Student: The target is a sucrose-phosphatase C-terminal domain-containing protein from Sulfidibacter corallicola.

Target sequence: MEYQVRQEILDLHRFFQDWFNGVLPKNAASVQRLDRALNPQFRIVSPHGILTEKPRLMEGIEQAHGVHAGKGFRIWIDNVTCRQLSPDLMLATYEEWQESEGTKRGRVSSALFQKQVTAPNQVTWLHVHETWLPQSP

Starting minibinder: MDFDFVAALYEVLVKYGRTPQEKRLAELIRKISTAAGRRKLENRVLINALMFGEPDIDGLVEFGEEIVEEDRRERRSGGRHRRR

Backbone model:
Amino acid sequence: MEYQVRQEILDLHRFFQDWFNGVLPKNAASVQRLDRALNPQFRIVSPHGILTEKPRLMEGIEQAHGVHAGKGFRIWIDNVTCRQLSPDLMLATYEEWQESEGTKRGRVSSALFQKQVTAPNQVTWLHVHETWLPQSP
Amino acid sequence: MDFDFVAALYEVLVKYGRTPQEKRLAELIRKISTAAGRRKLENRVLINALMFGEPDIDGLVEFGEEIVEEDRRERRSGGRHRRR
């Protein structure tokens, strides 16, 4: 399970990077990668404390195709750790770093995954909670 | 139930907005006349905060201009035959 979770964290953030840079076609097939990855009851809490449910997240993501194109936008993942909670549930903690127009900012995320054979990496995202990392000099 | 981020943003822009873009965004928020148009702007404000951590005022102005124009077209197309 840990291999699938690590791969899913990397693959989904690559999808976001490519989507926001406009590299992927703006169509339903591209967006299905996100839809298949998210549990129907997926929820995310942003670093600002905003709770967002899957339908509203999907609406926003669909509208945001290419919004960072031409700005040197990058996302990368670091320091992934995983803890098996049950045979079918895994908690992961990782850092998400973004760079755009020369400015870099990071967040730490706790994410809950469930096994799902039909999902892109055989795990679905159940919940994400994020906080800002301290600014680096 | 949902926190109204557009209304909160509008209040901040009216009280503290200084740049032409900030003033324009406040004007655009007032001009959005449909529930669908308001929902689009709310989703973009949410995604900027959630995914990127900043409001992106210039991008919101560009998006708001598009929404206002779309709302105007829809009002002209749909509104004039409701009563008869």

How does the binder sit?

Tutor: Its third helix lies across the target, with Met51 and Phe52 against an aromatic patch around the target's Phe20, and Arg39, Glu42 and Asn43 near the target's Arg56 and Glu59. Structures and binding effects here are all computed, never measured. Changes are always to the binder, and the partners we name are the target's.

Student: The first step is Phe5 to Tyr, where Phe5 rests on Ile50. Which way does predicted affinity move?

Tutor: Upward, so this becomes the parent sequence. Tyrosine keeps the ring on Ile50 and adds a hydroxyl, though the contacts don't explain the gain.

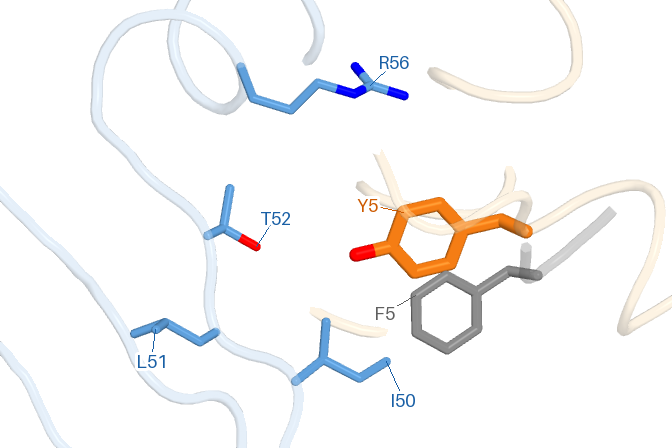
Phe5 to Tyr near the target's Ile50 and Thr52, with the old side chain gray, the new orange and target residues blue. Each close-up shows one of several predicted models, with close polar atoms joined by dashes; the text counts only contacts that most of the models share.

Student: Next come Leu46 to Phe and Met51 to Asp. Leu46 touches Arg56; Met51 touches Phe16, Phe20 and Ile61. Is this worth pursuing?

Tutor: No, predicted binding is far worse, with no reliable placement. Burying a charge among greasy residues is probably costly, though Phe46 may contribute.

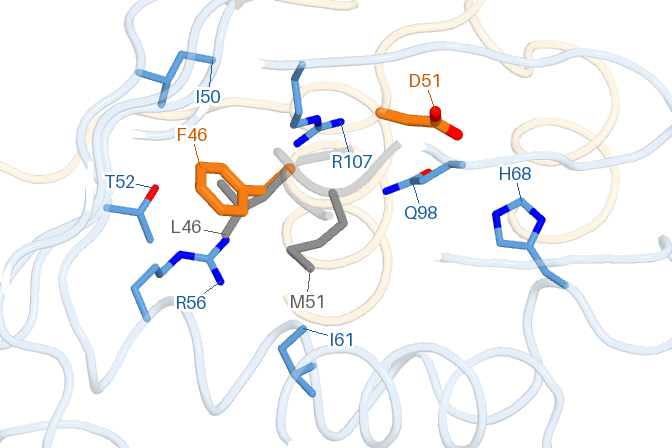
Met51 to Asp and Leu46 to Phe, overlaid on the parent's pose, near the target's Ile61 and Arg56.

Student: Arg44 grazes Gln63 and Val67, and Phe63 leans on Gln63. With Arg44 to Val and Phe63 to Ser, would binding stay the same?

Tutor: No, it is expected to fall sharply. The pose becomes uncertain, perhaps because both shorter side chains withdraw from Gln63.

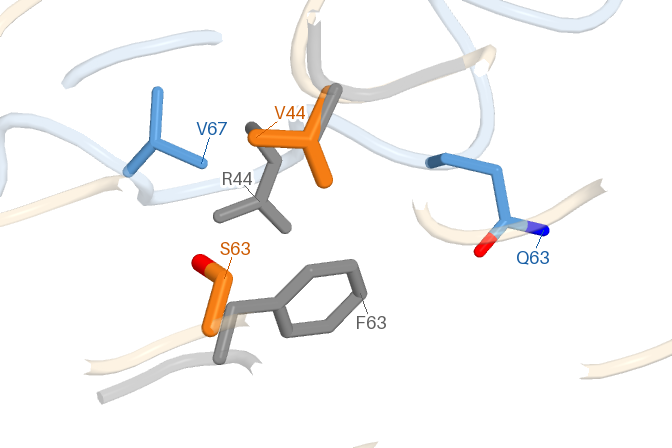
Arg44 to Val and Phe63 to Ser beside the target's Gln63 and Val67.

Student: Lys40 has a backbone hydrogen bond with Gln63, and Leu50 nestles against Ile44 and Ser46. Is binding better after Lys40 to Leu and Leu50 to Phe?

Tutor: It's predicted to be worse, without a dependable pose. A ring may be too bulky at position 50.

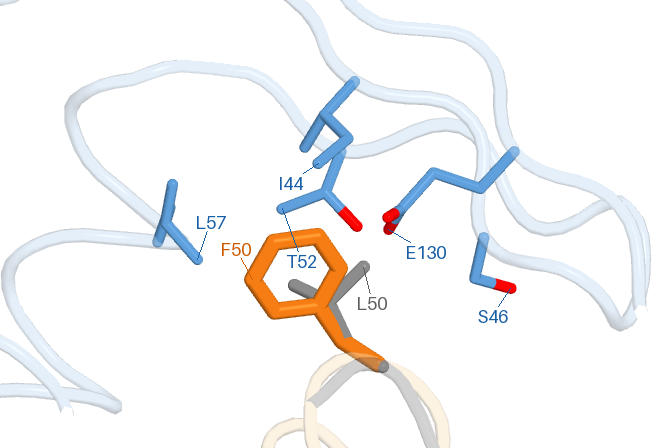
Leu50 to Phe near the target's Ile44 and Ser46.

Student: Where does affinity go with Arg44 to Glu, by Gln63 and Val67, and Leu50 to Gln, by Ile44 and Ser46?

Tutor: Steeply downward in the prediction, and no convincing complex forms. One change reverses a charge and the other adds polarity; either could be responsible.

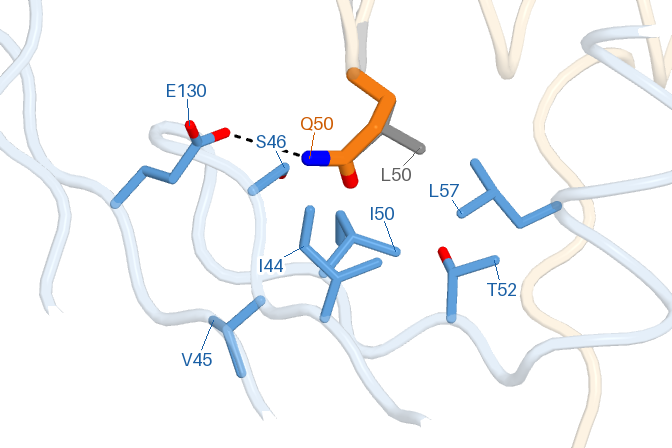
Leu50 to Gln near the target's Ile44 and Glu130.

Student: Is Tyr5 to Phe, on Ile50, worth pursuing with Lys40 to Leu, at Gln63?

Tutor: Not for binding; the prediction is about unchanged, so the parent stays. Phe5 still meets Ile50, while Leu40 merely brushes Gln63. Tyrosine's advantage thus seems to depend on context, and Phe50 looks the likelier culprit earlier.

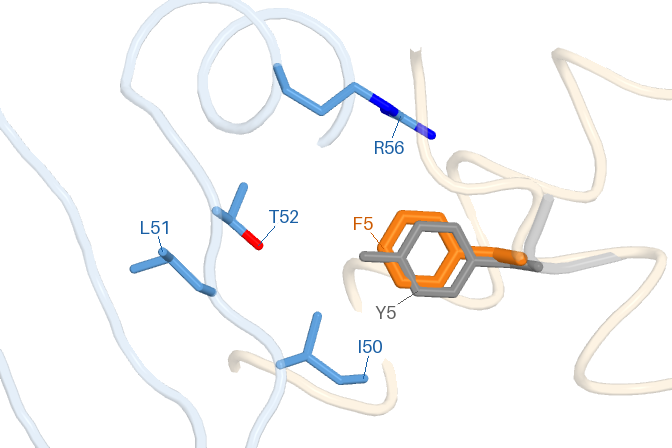
Tyr5 to Phe beside the target's Ile50.

Student: Phe3 has no lasting partner, while Leu50 meets Ile44, Ser46 and, through a backbone bond, Arg107. Would Phe3 to Tyr with Leu50 to Gln leave binding the same?

Tutor: No, predicted binding increases, and both carry forward. Tyr3 reaches Ile50. Gln50 keeps leucine's contacts and hydrogen-bonds to Glu130, so a slim polar side chain seems to suit this spot. Either could drive the gain, but suspicion for the earlier loss shifts to Glu44.

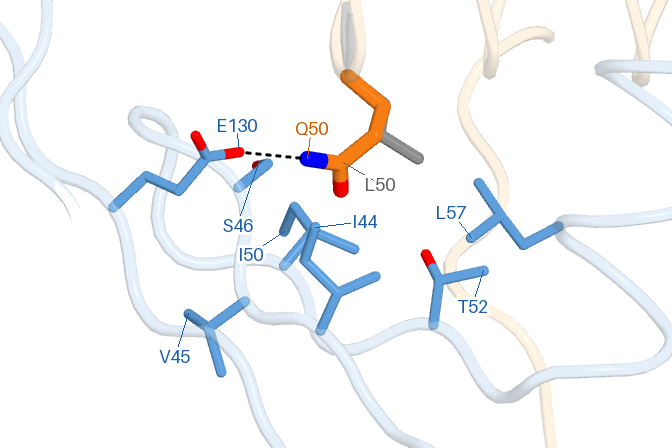
Leu50 to Gln among the target's Ile44, Ser46 and Glu130.

Student: Leu46 lies on Arg56, and Phe52 among Phe20, Val67, His68 and Phe73. Is binding better after changing both to Ala?

Tutor: No, it's computed to be much worse, with no settled pose. Methyl groups presumably leave those surfaces uncovered.

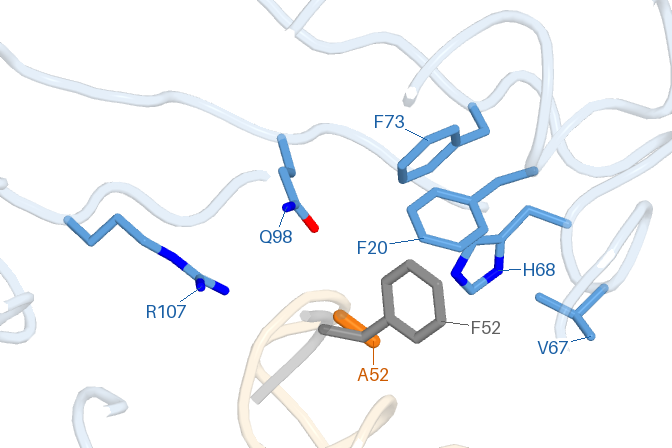
Phe52 to Ala near the target's Phe20, His68 and Phe73.

Student: In this parent, Lys40 and Arg44 both hydrogen-bond with Gln63. How does affinity move with Lys40 to His and Arg44 to Ser?

Tutor: Far downward, by prediction. Both still bond with Gln63, but the binder's Phe63 loses its contact there. Removing two long, positive side chains may matter, though the contacts explain little.

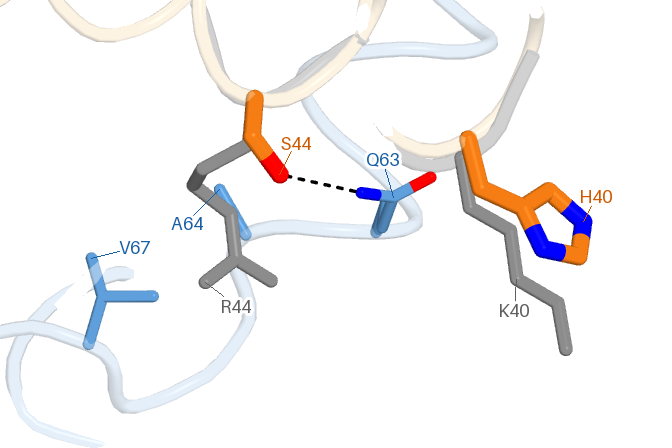
Lys40 to His and Arg44 to Ser near the target's Gln63.

Student: Ala35 makes no regular contact, and Ala49 skims His48. Is Ala35 to Pro with Ala49 to Asn worth pursuing?

Tutor: Yes, it's predicted to bind better and becomes the parent. Asn49 hydrogen-bonds to Ser46 and presses against His48, plausibly suiting that polar edge. Pro35 stays clear of the target but might steady the start of its helix, so credit is unresolved.

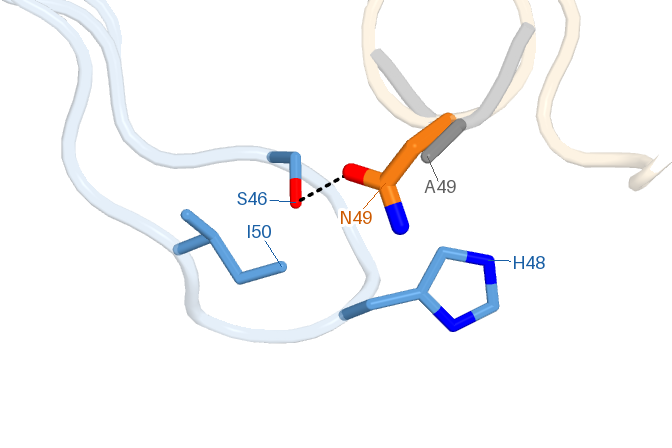
Ala49 to Asn beside the target's Ser46 and His48.

Student: Arg44 now only grazes Gln63 and Val67, and Gly59 has no steady partner. Would binding hold with Arg44 to His and Gly59 to Tyr?

Tutor: No, modelled binding drops greatly. His44 bonds to Gln63 and Tyr59 meets Val67, so the added contacts don't account for it.

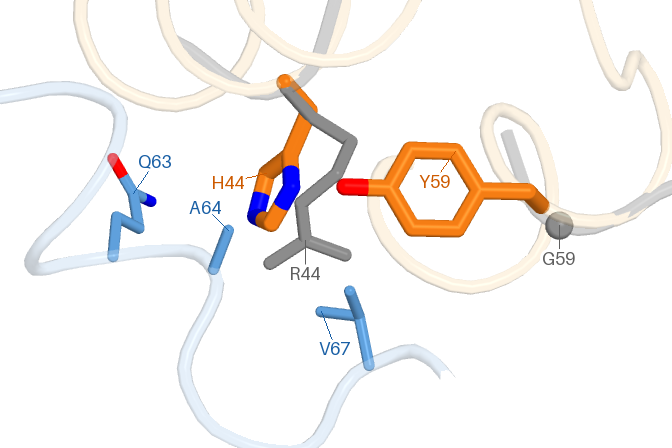
Arg44 to His and Gly59 to Tyr near the target's Gln63 and Val67.

Student: Arg39 forms a salt bridge with Glu59 but sits near the like-charged Arg56; Phe63 touches Gln63. Is binding better after Arg39 to Ala and Phe63 to Gln?

Tutor: No, predicted binding is far worse. Neither replacement holds the target, and the binder's Asn43 loses its bonds to Glu59 and Gln63. These losses apparently outweigh any relief from repulsion.

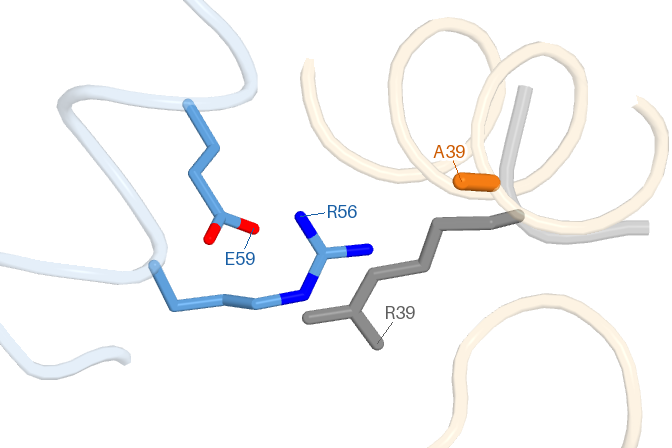
Arg39 to Ala near the target's Arg56 and Glu59.

Student: Leu46 covers Arg56, and Gln50 bonds to Ser46, Arg107 and Glu130. Which way does affinity go with Leu46 to Ile and Gln50 to Phe?

Tutor: Sharply downward in the model, with no trustworthy pose. Phenylalanine cannot make glutamine's side-chain bonds and may crowd the site; isoleucine's branching could also hurt.

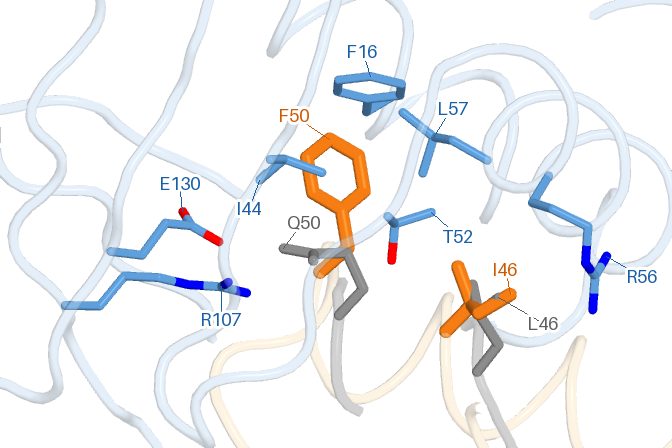
Gln50 to Phe and Leu46 to Ile near the target's Glu130 and Arg56.

Student: Asn43 bonds to Arg56, Glu59 and Gln63, while Phe52 occupies the aromatic patch. Is Asn43 to Val with Phe52 to Trp worth pursuing?

Tutor: No, it's expected to bind much worse, and its placement is unresolved. Valine lacks the bonding amide, and tryptophan may be oversized.

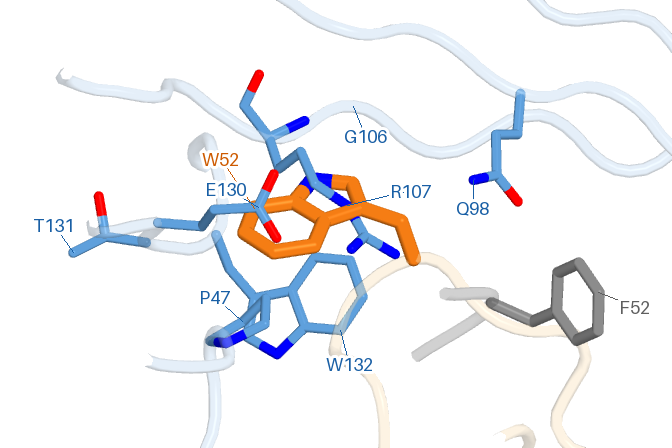
Phe52 to Trp, overlaid on the parent's pose, near the target's Arg107 and Trp132.

Student: Asp2 hardly reaches Arg56, and Met51 contacts Phe16 and Phe20. Would Asp2 to Tyr and Met51 to Leu leave binding the same?

Tutor: No, a decrease is predicted. Tyr2 finds no partner. Leu51 keeps Phe20 and gains Ile61 but loses Phe16, and the binder's Gln50 loses Glu130. Methionine's flexible reach may fit better.

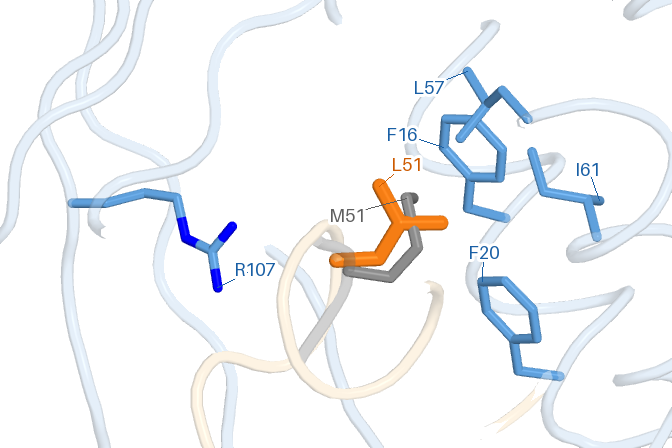
Met51 to Leu among the target's Phe16, Phe20 and Ile61.

Student: Glu42 just brushes Arg56, beside Asn43 and its bonds to Arg56, Glu59 and Gln63. Is binding better after Glu42 to Pro and Asn43 to Trp?

Tutor: No, the prediction is far worse, with no clear pose. Proline may disrupt the helix, and tryptophan probably cannot replace asparagine's compact network.

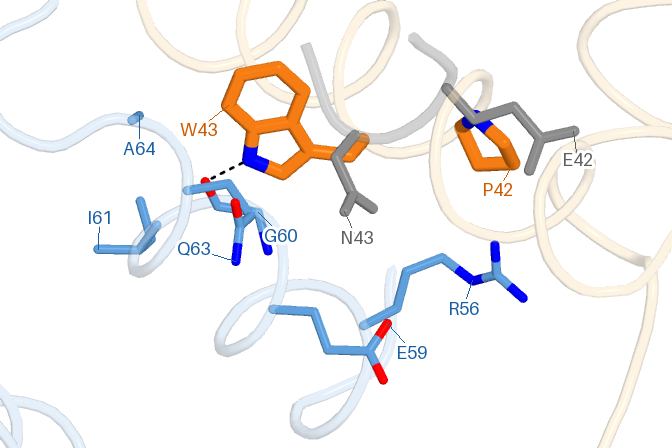
Asn43 to Trp and Glu42 to Pro near the target's Arg56, Glu59 and Gln63.

Student: Where does affinity move with Glu42 to Asp, at the fringe of Arg56, and Asn49 to Val, where asparagine meets Ser46 and His48?

Tutor: Predicted affinity stays roughly put, as does the parent. Asp42 forms a salt bridge with Arg56, while Val49 keeps His48 but loses the Ser46 bond. The effects may cancel, or both may be small.

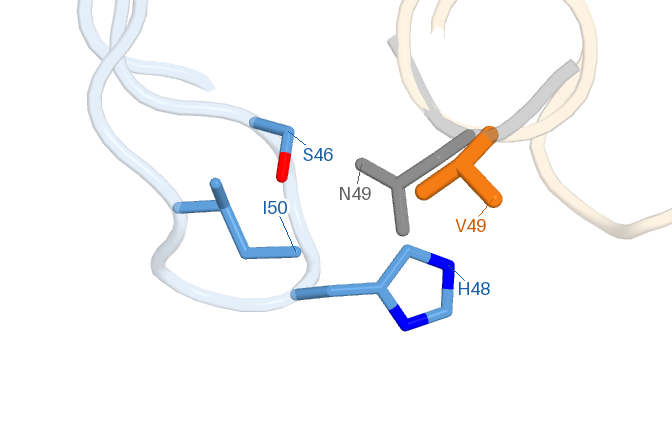
Asn49 to Val beside the target's Ser46 and His48.

Student: Which design is best overall?

Tutor: The one carrying Tyr3, Tyr5, Pro35, Asn49 and Gln50. It is predicted to bind far better than the start, with a confidently modelled interface in which Tyr5 also hydrogen-bonds to Thr52.

Final sequence: MDYDYVAALYEVLVKYGRTPQEKRLAELIRKISTPAGRRKLENRVLINNQMFGEPDIDGLVEFGEEIVEEDRRERRSGGRHRRR

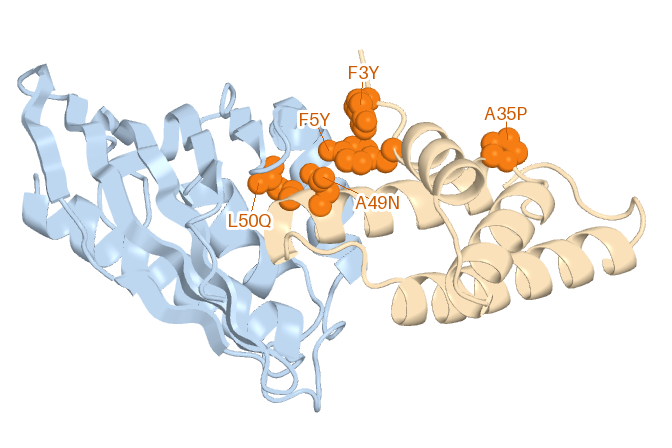
The final complex, with the target pale blue, the binder pale orange and changed side chains as orange spheres.

Student: What does this target want from a binder?

Tutor: The predictions favor a hydrophobic center with polar edges. They favor Met51 and Phe52 on the aromatic patch, Leu46 against Arg56, and aromatic rings at positions 3 and 5 over the target's Ile50. Around these, they favor amides: Asn43 for Arg56, Glu59 and Gln63, Gln50 for Glu130, and, less strictly, Asn49 for Ser46. Keep Arg39 opposite Glu59, and Arg44 and Phe63 near Gln63.

They disfavor a ring at 50, a charge at 51, resizing 52, hydrophobic replacements at 43 and proline at 42. Since these changes came in pairs, each individual preference remains an inference.